# Changing a minibinder against an ArsR family regulator

The target is a bacterial DNA-binding transcriptional regulator of the ArsR family.

Target sequence: MNHITMNHATSMQADAADQVFAALGDATRRAIVKLVAQGPQSVSALATALGVTLTAISQHLRVLQTCGLLRTRKVGRVRMCELDGQGLDVLAQWVTINRRMWEQRFDALDAMLQENPEGK

Starting binder: PSRWDEILAGLRAIVARILRLETRASPGQRAEAARVKEELRESPRGKPFLEDIFAEVEEEHRRAQAQ

Co-folded model of the target and the binder:
């Protein structure tokens, strides 16, 4: 039973999670998030730490900012990056929901086997 | 541990359980674990990230067995 309104809301939530997952498909972008998770970082510090050009780091940051994982602000002439809770909330919610669903699928099979241990 | 680290740990724990069930569980659980693994790996938009997590945990699992 499909409802256009419910499908639209579900599609918007799934699109947000898909964007976050797609952004994290690159190992450099994952490394950026890990560094920024330890505290705000300047764009130049990220480029130096990861051994990439400022142009490359800026392209990665744009992707991460678009999906809501990072935000930047200027402090004087320096661009600082920090984690954005929006993208983290999307990812955390996805993990929680799916982890629970898969664990229930596995545990249901365990319960069936204990009630019928041999099946013969 | 940061919020990012907690999220990653959750994903890795799911993957580790899937891999453990594929080798140590009943035939029904092995089949279900294989289905969940394929569902996660064939997600069109999440595939590269999840593939890297599976590869990392599979390598850790292989190294633990070799020790």
């Amino acid at each position: 039973m499909n409802h256009i309104t419910m499908n639209h809301a579900t599609s918007m939530q799934a699109d947000a999670a898909d964007q976050v997952f797609a952004a994290l498909g690159d190992a450099t972008r994952r490394a950026i998030v890990k560094l920024v998770a330890q505290g705000p970082q300047s764009v130049s510090a990220l480029a130096t730490a990861l051994g990439v050009t400022l142009t490359a780091i800026s392209q990665h940051l744009r992707v991460l900012q678009t999906c809501g994982l990072l935000r930047t602000r200027k402090v004087g002439r320096v661009r600082m990056c920090e984690l954005d809770g929006q993208g983290l909330d999307v990812l955390a919610q996805w993990v929680t929901i799916n982890r629970r669903m898969w664990e229930q699928r596995f545990d249901a099979l365990d319960a069936m086997l204990q009630e019928n241990p041999e099946g013969k | 541990p940061s919020r990012w680290d907690e999220i990653l740990a959750g994903l890795r724990a799911i993957v580790a359980r899937i891999l453990r069930l594929e080798t140590r569980a009943s035939p029904g659980q092995r089949a279900e674990a294989a289905r969940v693994k394929e569902e996660l790996r064939e997600s069109p938009r999440g595939k590269p990230f999840l593939e890297d997590i599976f590869a990392e945990v599979e390598e850790e699992h292989r190294r633990a067995q070799a020790q």

All structures and effects on binding here come from a computer model's assessment of the interface, not from measurements.

## E32M/V36I

What is the predicted verdict on E32M/V36I: tighter, looser or the same binding? The same, so the starting binder remains the incumbent, the best design so far.

At position 32 of the binder's second helix, methionine keeps contact with the target's L109 but gives up F106 and a salt bridge to R105. Binder I36 rests against the target's W102 and F106, as valine did. That salt bridge looks dispensable.

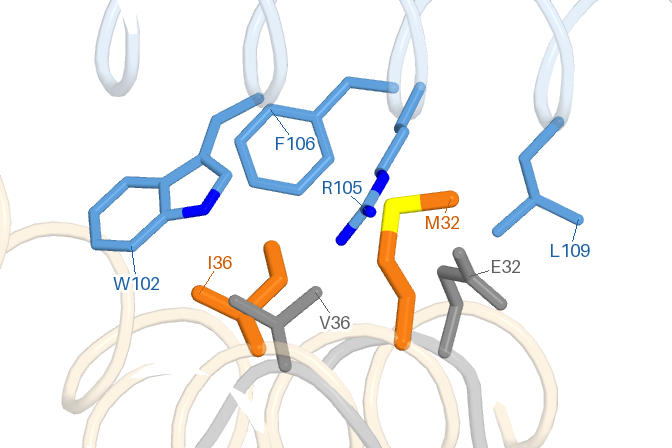
E32M and V36I beside target W102, R105, F106 and L109, with old side chains gray, new ones orange and target residues blue. Here and below, any dashes link polar atoms that lie close in one sampled model; the discussion ignores those that don't recur across predictions.

## R45K/D52Q

In the model, does R45K/D52Q tighten or loosen the complex? Neither, and the incumbent stays.

The binder's loop residue 45 loses its salt bridges to target D15 and D18, though lysine still touches D18. In the third helix, Q52 stays against target R30 without pairing charges. These bridges may matter little, or a new one between binder R17 and target E103 may compensate.

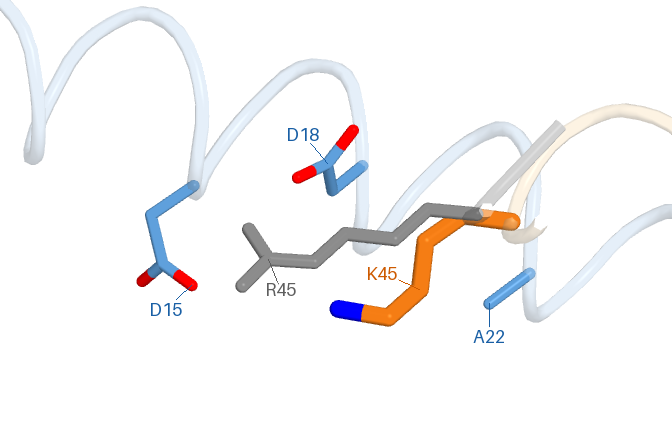
R45K with target D15, D18 and A22.

## V36A/F49L

Is V36A/F49L predicted to weaken or strengthen the association? It weakens it, and both changes are dropped.

Binder A36 still reaches target W102 and F106. Binder L49 keeps target F21 and L24 but loses R30, and its neighbor L50 slips off F21. Both changes shrink a hydrophobic side chain, so less snug packing is a plausible cause.

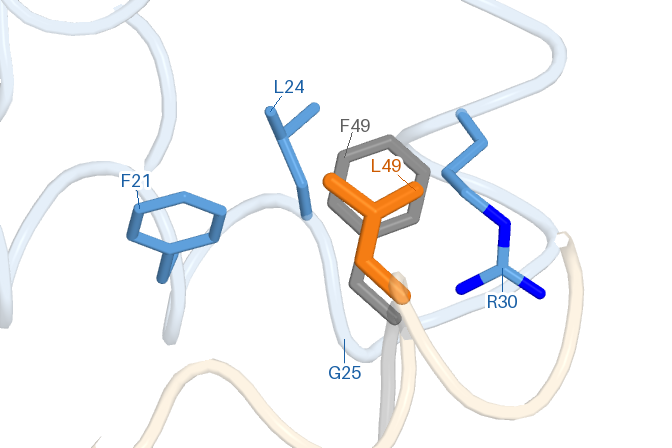
F49L among target F21, L24, G25 and R30.

## E39I/L40Y

Which should bind more strongly, E39I/L40Y or the incumbent? They look equivalent, so nothing is carried forward.

In the binder's second helix, isoleucine at 39 forfeits a salt bridge to target R105 and finds no lasting partner. Y40 keeps leucine's contacts with target W94 and W102 and adds hydrogen bonds to N98 and W102. Gains and losses may cancel.

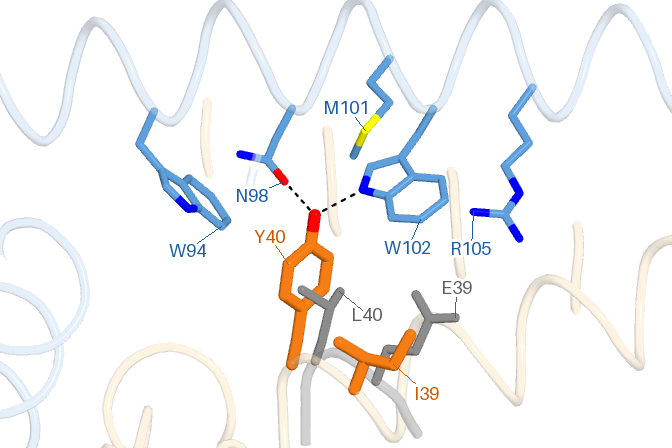
E39I and L40Y near target W94, N98, W102 and R105.

## R35F/L40F

True or false: R35F/L40F is predicted to bind less tightly than the incumbent. False; binding is roughly equal, and the incumbent holds.

Phenylalanine at binder position 35 removes a positive charge near the target's R105 and only grazes that residue, while binder E32 loses its bridge to it. F40 lies against target W94 and W102, again suggesting room for a ring there.

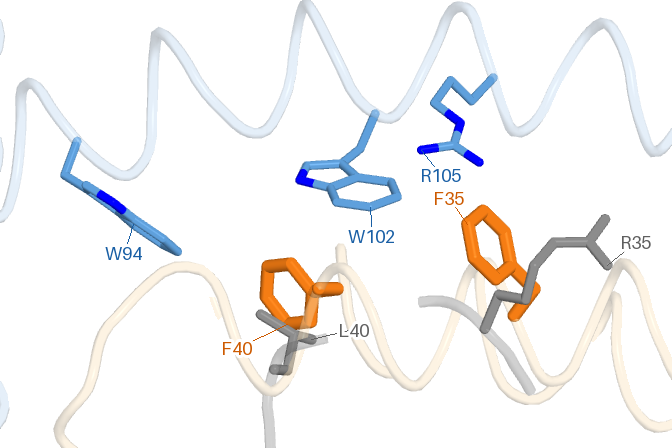
R35F and L40F with target W94, W102 and R105.

## L11K/L40D

Could L11K/L40D weaken the modelled interaction? Yes, severely, and the mutant is discarded.

L11, in the binder's first helix, sat against target W94 and V95, and L40 against W94 and W102. The model cannot place the mutant reliably, so its contacts are unknown. Burying charges against this oily surface would be costly, which probably explains the result.

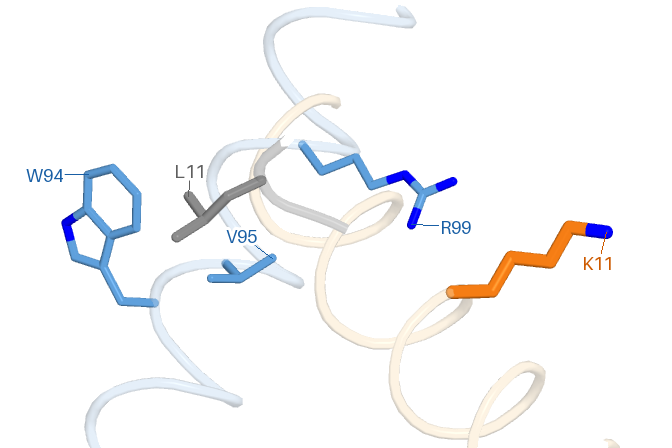
L11K, with the mutant laid onto the earlier design's pose, beside target W94, V95 and R99.

## I18M/R35Q

Tighter, looser or the same: what is the prediction for I18M/R35Q? Much tighter, and this mutant becomes the incumbent.

M18, in the binder's first helix, meets target F106 as isoleucine did. Nearby, binder I14 gains F106, L21 reaches target D110, and R24 forms a salt bridge to D110. Q35 removes the like charge beside target R105, but so did F35 without a net gain. Flexible methionine may help the helix settle, though neither change is tested alone.

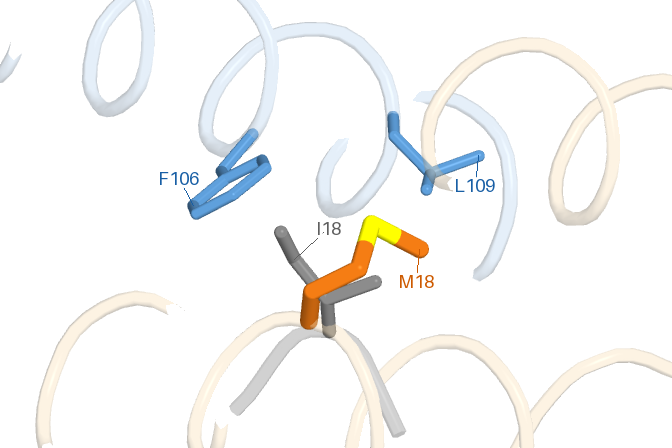
I18M by target F106 and L109, with the old binder laid onto the new pose.

## L21M/R24H

Does L21M/R24H tighten or loosen the computed complex? It loosens it greatly, so the incumbent stands.

Binder L21 spanned target F106, L109, D110 and L113, whereas methionine keeps only F106. Binder H24, shorter than arginine and mostly neutral, loses both the D110 salt bridge and the L113 contact. Together they seem to release this end of the first helix.

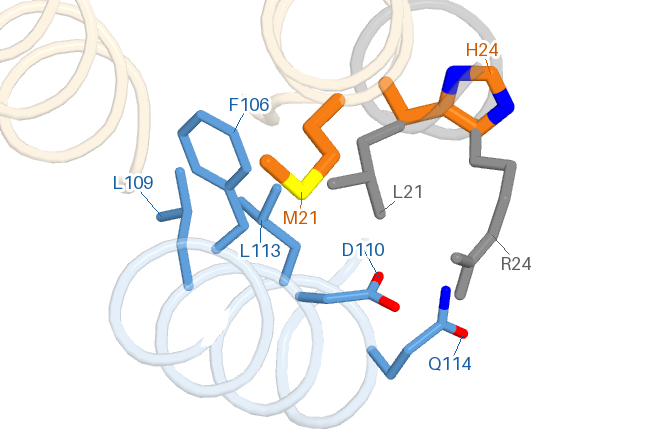
L21M and R24H facing target F106, L109, D110 and L113.

## R17V/P48E

Should R17V/P48E strengthen or weaken the association? The model has it weakening sharply, and neither change is kept.

Valine at 17, in the binder's first helix, still touches target F106 but cannot replace arginine's salt bridge to D107. In the third helix, E48 only brushes target G25, where proline sat closely. Either loss could contribute.

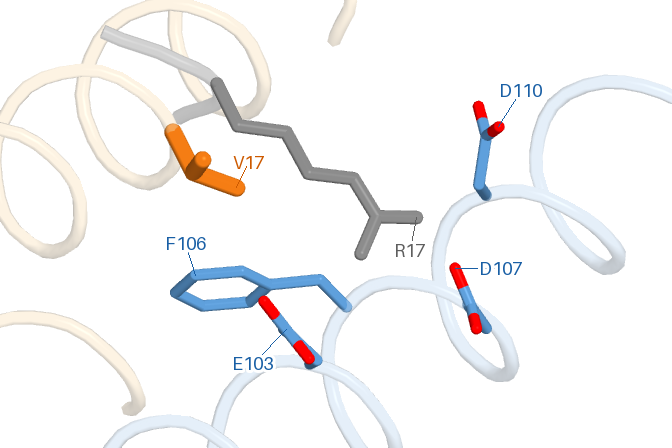
R17V with target E103, F106, D107 and D110.

## E39H/L40H

How does E39H/L40H rank against the incumbent in predicted binding? The incumbent is far stronger and stays.

Binder H39 trades the salt bridge to target R105 for contact with W102, while H40 loses leucine's hold on W102. Since the earlier E39I mutant did without that bridge, suspicion falls on position 40, where histidine may be too polar.

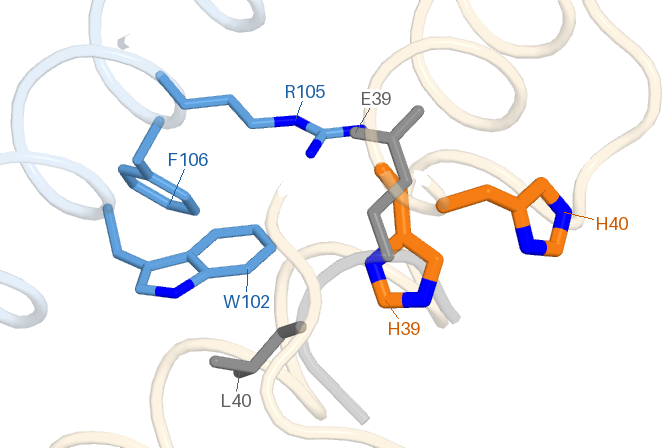
E39H and L40H near target W102, R105 and F106.

## E32V/L40E

True or false: the model has E32V/L40E binding less tightly than the incumbent. True, by a wide margin, and it is set aside.

Binder V32 touches target L109 in place of R105 and M112. Binder E40 loses W102, and V36 comes away from target F106 and L109. As with aspartate, a charge at 40 looks ill suited to the aromatic surface, although valine may share the blame.

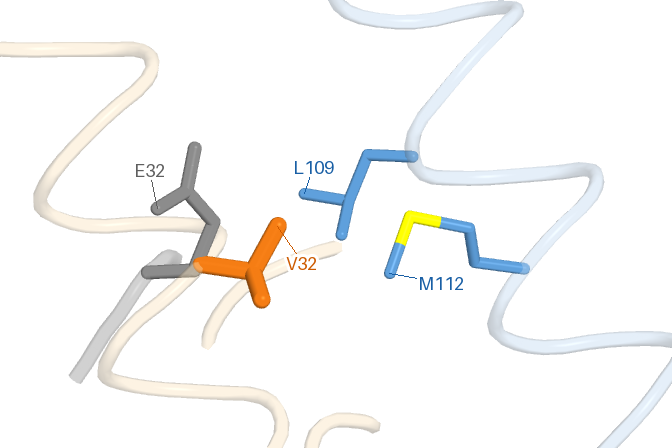
E32V by target L109 and M112, with the old binder laid onto the new pose.

## G46K/P48E

Might G46K/P48E weaken the interaction? Yes, it is predicted to, and the incumbent remains.

In the binder's loop, K46 gains a salt bridge to target D18 and lies against F21 and W94, which glycine only skimmed. Binder E48 keeps target G25. These contacts do not explain the decline; glycine and proline may instead help shape the turn into the third helix.

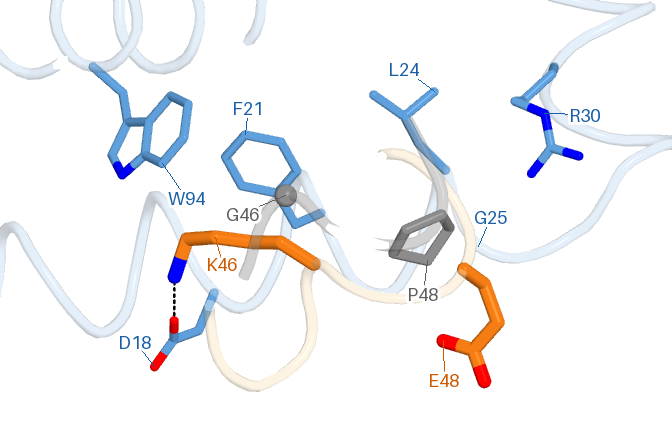
G46K and P48E with target D18, F21, G25 and W94.

## E32R/E39Y

What verdict does the model give E32R/E39Y: tighter, looser or the same? Tighter, making it the new incumbent.

Both binder positions give up salt bridges to target R105. R32 keeps contact with target M112, while Y39 lies against W102 and R105, partners well suited to an aromatic ring. Binder L40 also gains target F106, and S43 hydrogen-bonds to N98. Tyrosine is a plausible contributor, but its effect is not isolated.

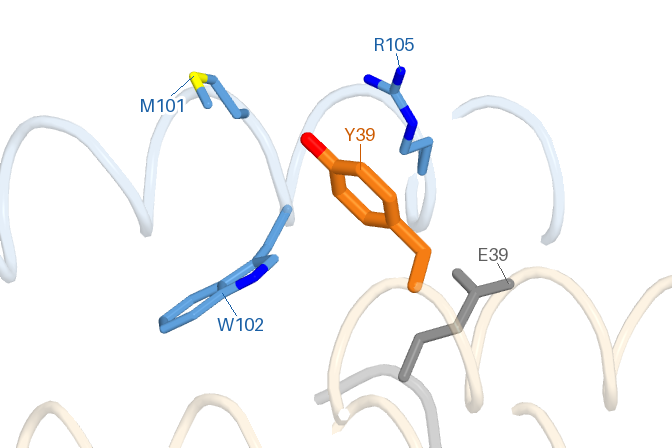
E39Y beside target M101, W102 and R105.

## R3K/R17K

In the model, is the complex tighter or looser with R3K/R17K? Much looser, so both arginines stay.

Near the binder's N-terminus, K3 preserves contact with target L88 and the salt bridge to D89. Binder K17 keeps target F106 but loses the bridges to D107 and D110. That points to position 17, where arginine's broad, branched tip can probably span aspartates that lysine cannot.

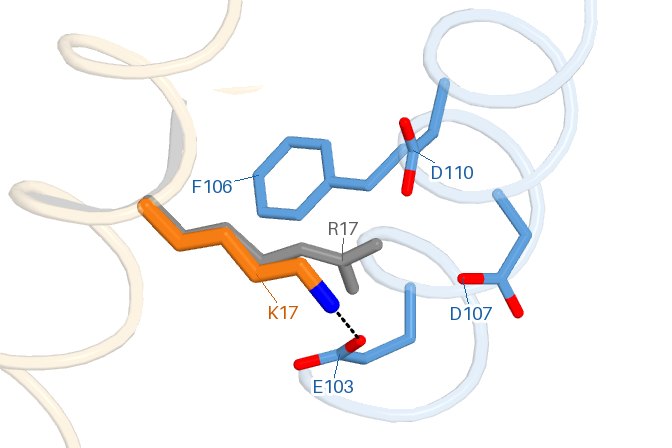
R17K with target E103, F106, D107 and D110.

## R32E/P44V

Does R32E/P44V weaken or strengthen the predicted association? It strengthens it, and the mutant takes over as incumbent.

Binder position 32 returns to glutamate and still touches target M112. At the end of the second helix, neither proline nor valine at 44 has a consistent partner. Close by, binder S43 shifts its hydrogen bond from target N98 to W102, and K47 gains W94. The benefit may be indirect, through backbone shape or overall charge.

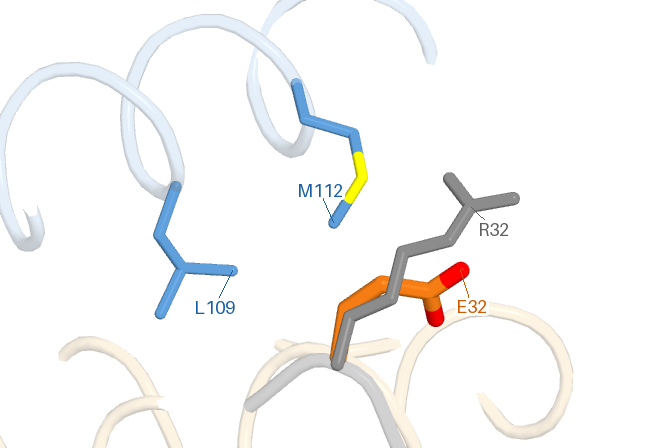
R32E near target L109 and M112.

## L11R/L21F

Which is expected to bind more strongly, L11R/L21F or the incumbent? The incumbent, by far, and it is retained.

Binder R11 leaves target V95 and W102 for W94 and a hydrogen bond to N98. Binder F21 keeps target L109 and L113 but loses F106 and D110. A charge in a hydrophobic site and a bulky ring in leucine's place could both upset the first helix.

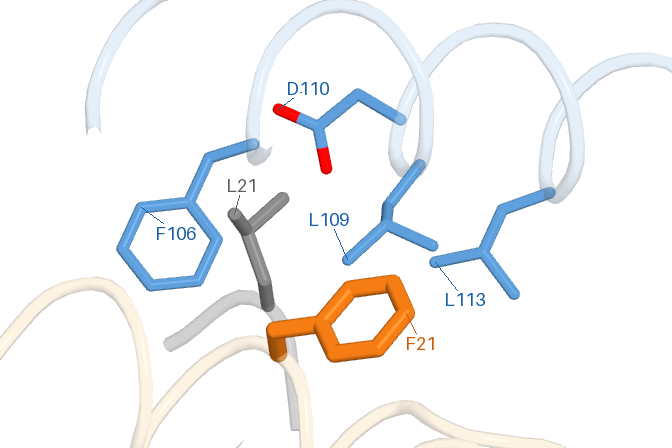
L21F among target F106, L109, D110 and L113.

## L40V/S43W

True or false: L40V/S43W loosens binding in the model. False; binding is about equal, and the incumbent is unchanged.

Binder V40 keeps target W102 and adds F106. Binder W43 spreads over target W94, N98 and W102, hydrogen-bonding to N98 instead of W102. Meanwhile binder K47 loses W94 and I14 loses target E103, which may offset the larger ring's gains.

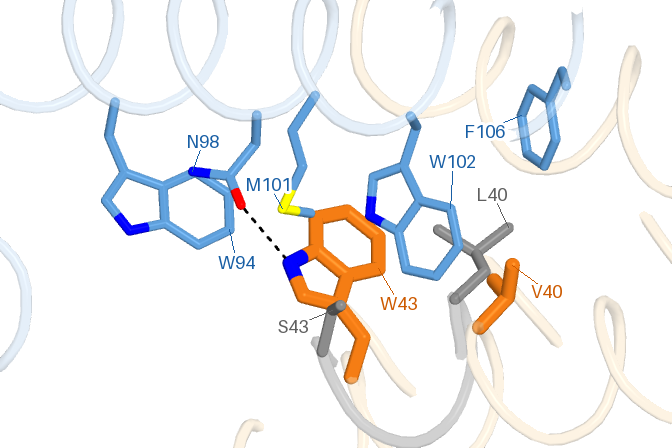
L40V and S43W with target W94, N98, W102 and F106.

## S2M/L11F

Could S2M/L11F weaken the computed interaction? Yes, it likely does, and it is not adopted.

At the binder's N-terminus, M2 touches target A92 in place of A37, and R3 loses L88. Binder F11 keeps target W102 but loses V95. Position 11 may need leucine's shape as well as its hydrophobicity, though the N-terminal shift could also matter.

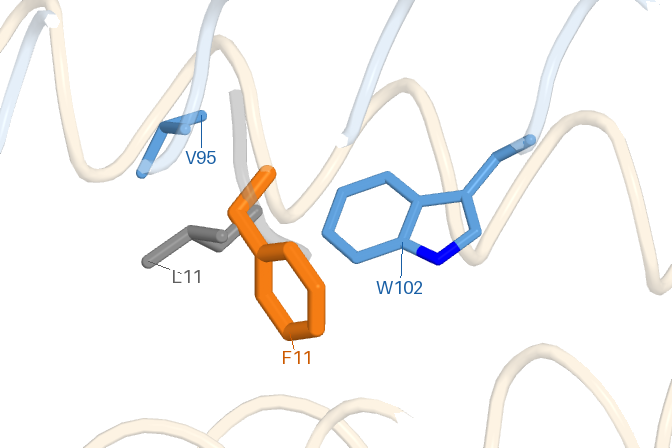
L11F beside target V95 and W102.

## L21I/Y39E

Is L21I/Y39E predicted to bind more tightly, more loosely or the same? About the same, leaving the incumbent in place.

Binder I21 keeps target F106, L109 and D110 but loses L113, and binder R24 lets go of D110 and L113. Binder E39 still touches target W102 and restores the R105 salt bridge. Unless these effects cancel, neither tyrosine at 39 nor the R24 bridge is essential.

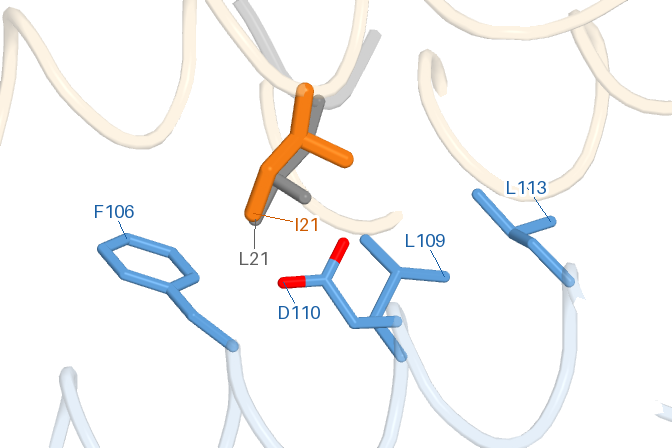
L21I with target F106, L109, D110 and L113.

## What this target wants

The best design comes from the R32E/P44V mutant. It differs from the start by I18M/R35Q/E39Y/P44V and is predicted to bind far better, with a confidently modelled interface.

Final binder: PSRWDEILAGLRAIVARMLRLETRASPGQRAEAAQVKEYLRESVRGKPFLEDIFAEVEEEHRRAQAQ

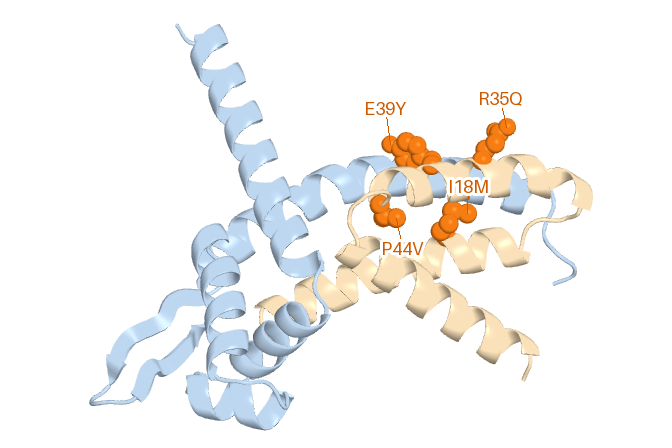
The final complex, with the target pale blue, the binder pale orange and side chains that differ from the start as orange spheres.

The predictions favor a hydrophobic binder face along the target's V95, W102, F106, L109 and L113, supplied by L11, I14, M18, L21, V36 and L40. Binder W4 and I7 cover the target's L91 region, and F49 and L50 cover F21. Because changes come in pairs, the preferences at single positions remain inferences.

On the binder, leucine looks best at 11, and leucine or isoleucine at 21. Position 40 accepts aliphatic or aromatic hydrophobic side chains, including tyrosine, and 39 takes tyrosine or glutamate. Methionine at 18 with neutral glutamine at 35 gives the largest predicted gain. The charge that seems to matter most is R17, facing target D107 and D110; salt bridges from binder positions 32, 39, 45 and 52 appear more expendable.

The predictions argue against charges at binder positions 11 and 40, histidine at 40, replacing R17 even with lysine, shrinking V36 and F49 together, and changing G46 and P48 together.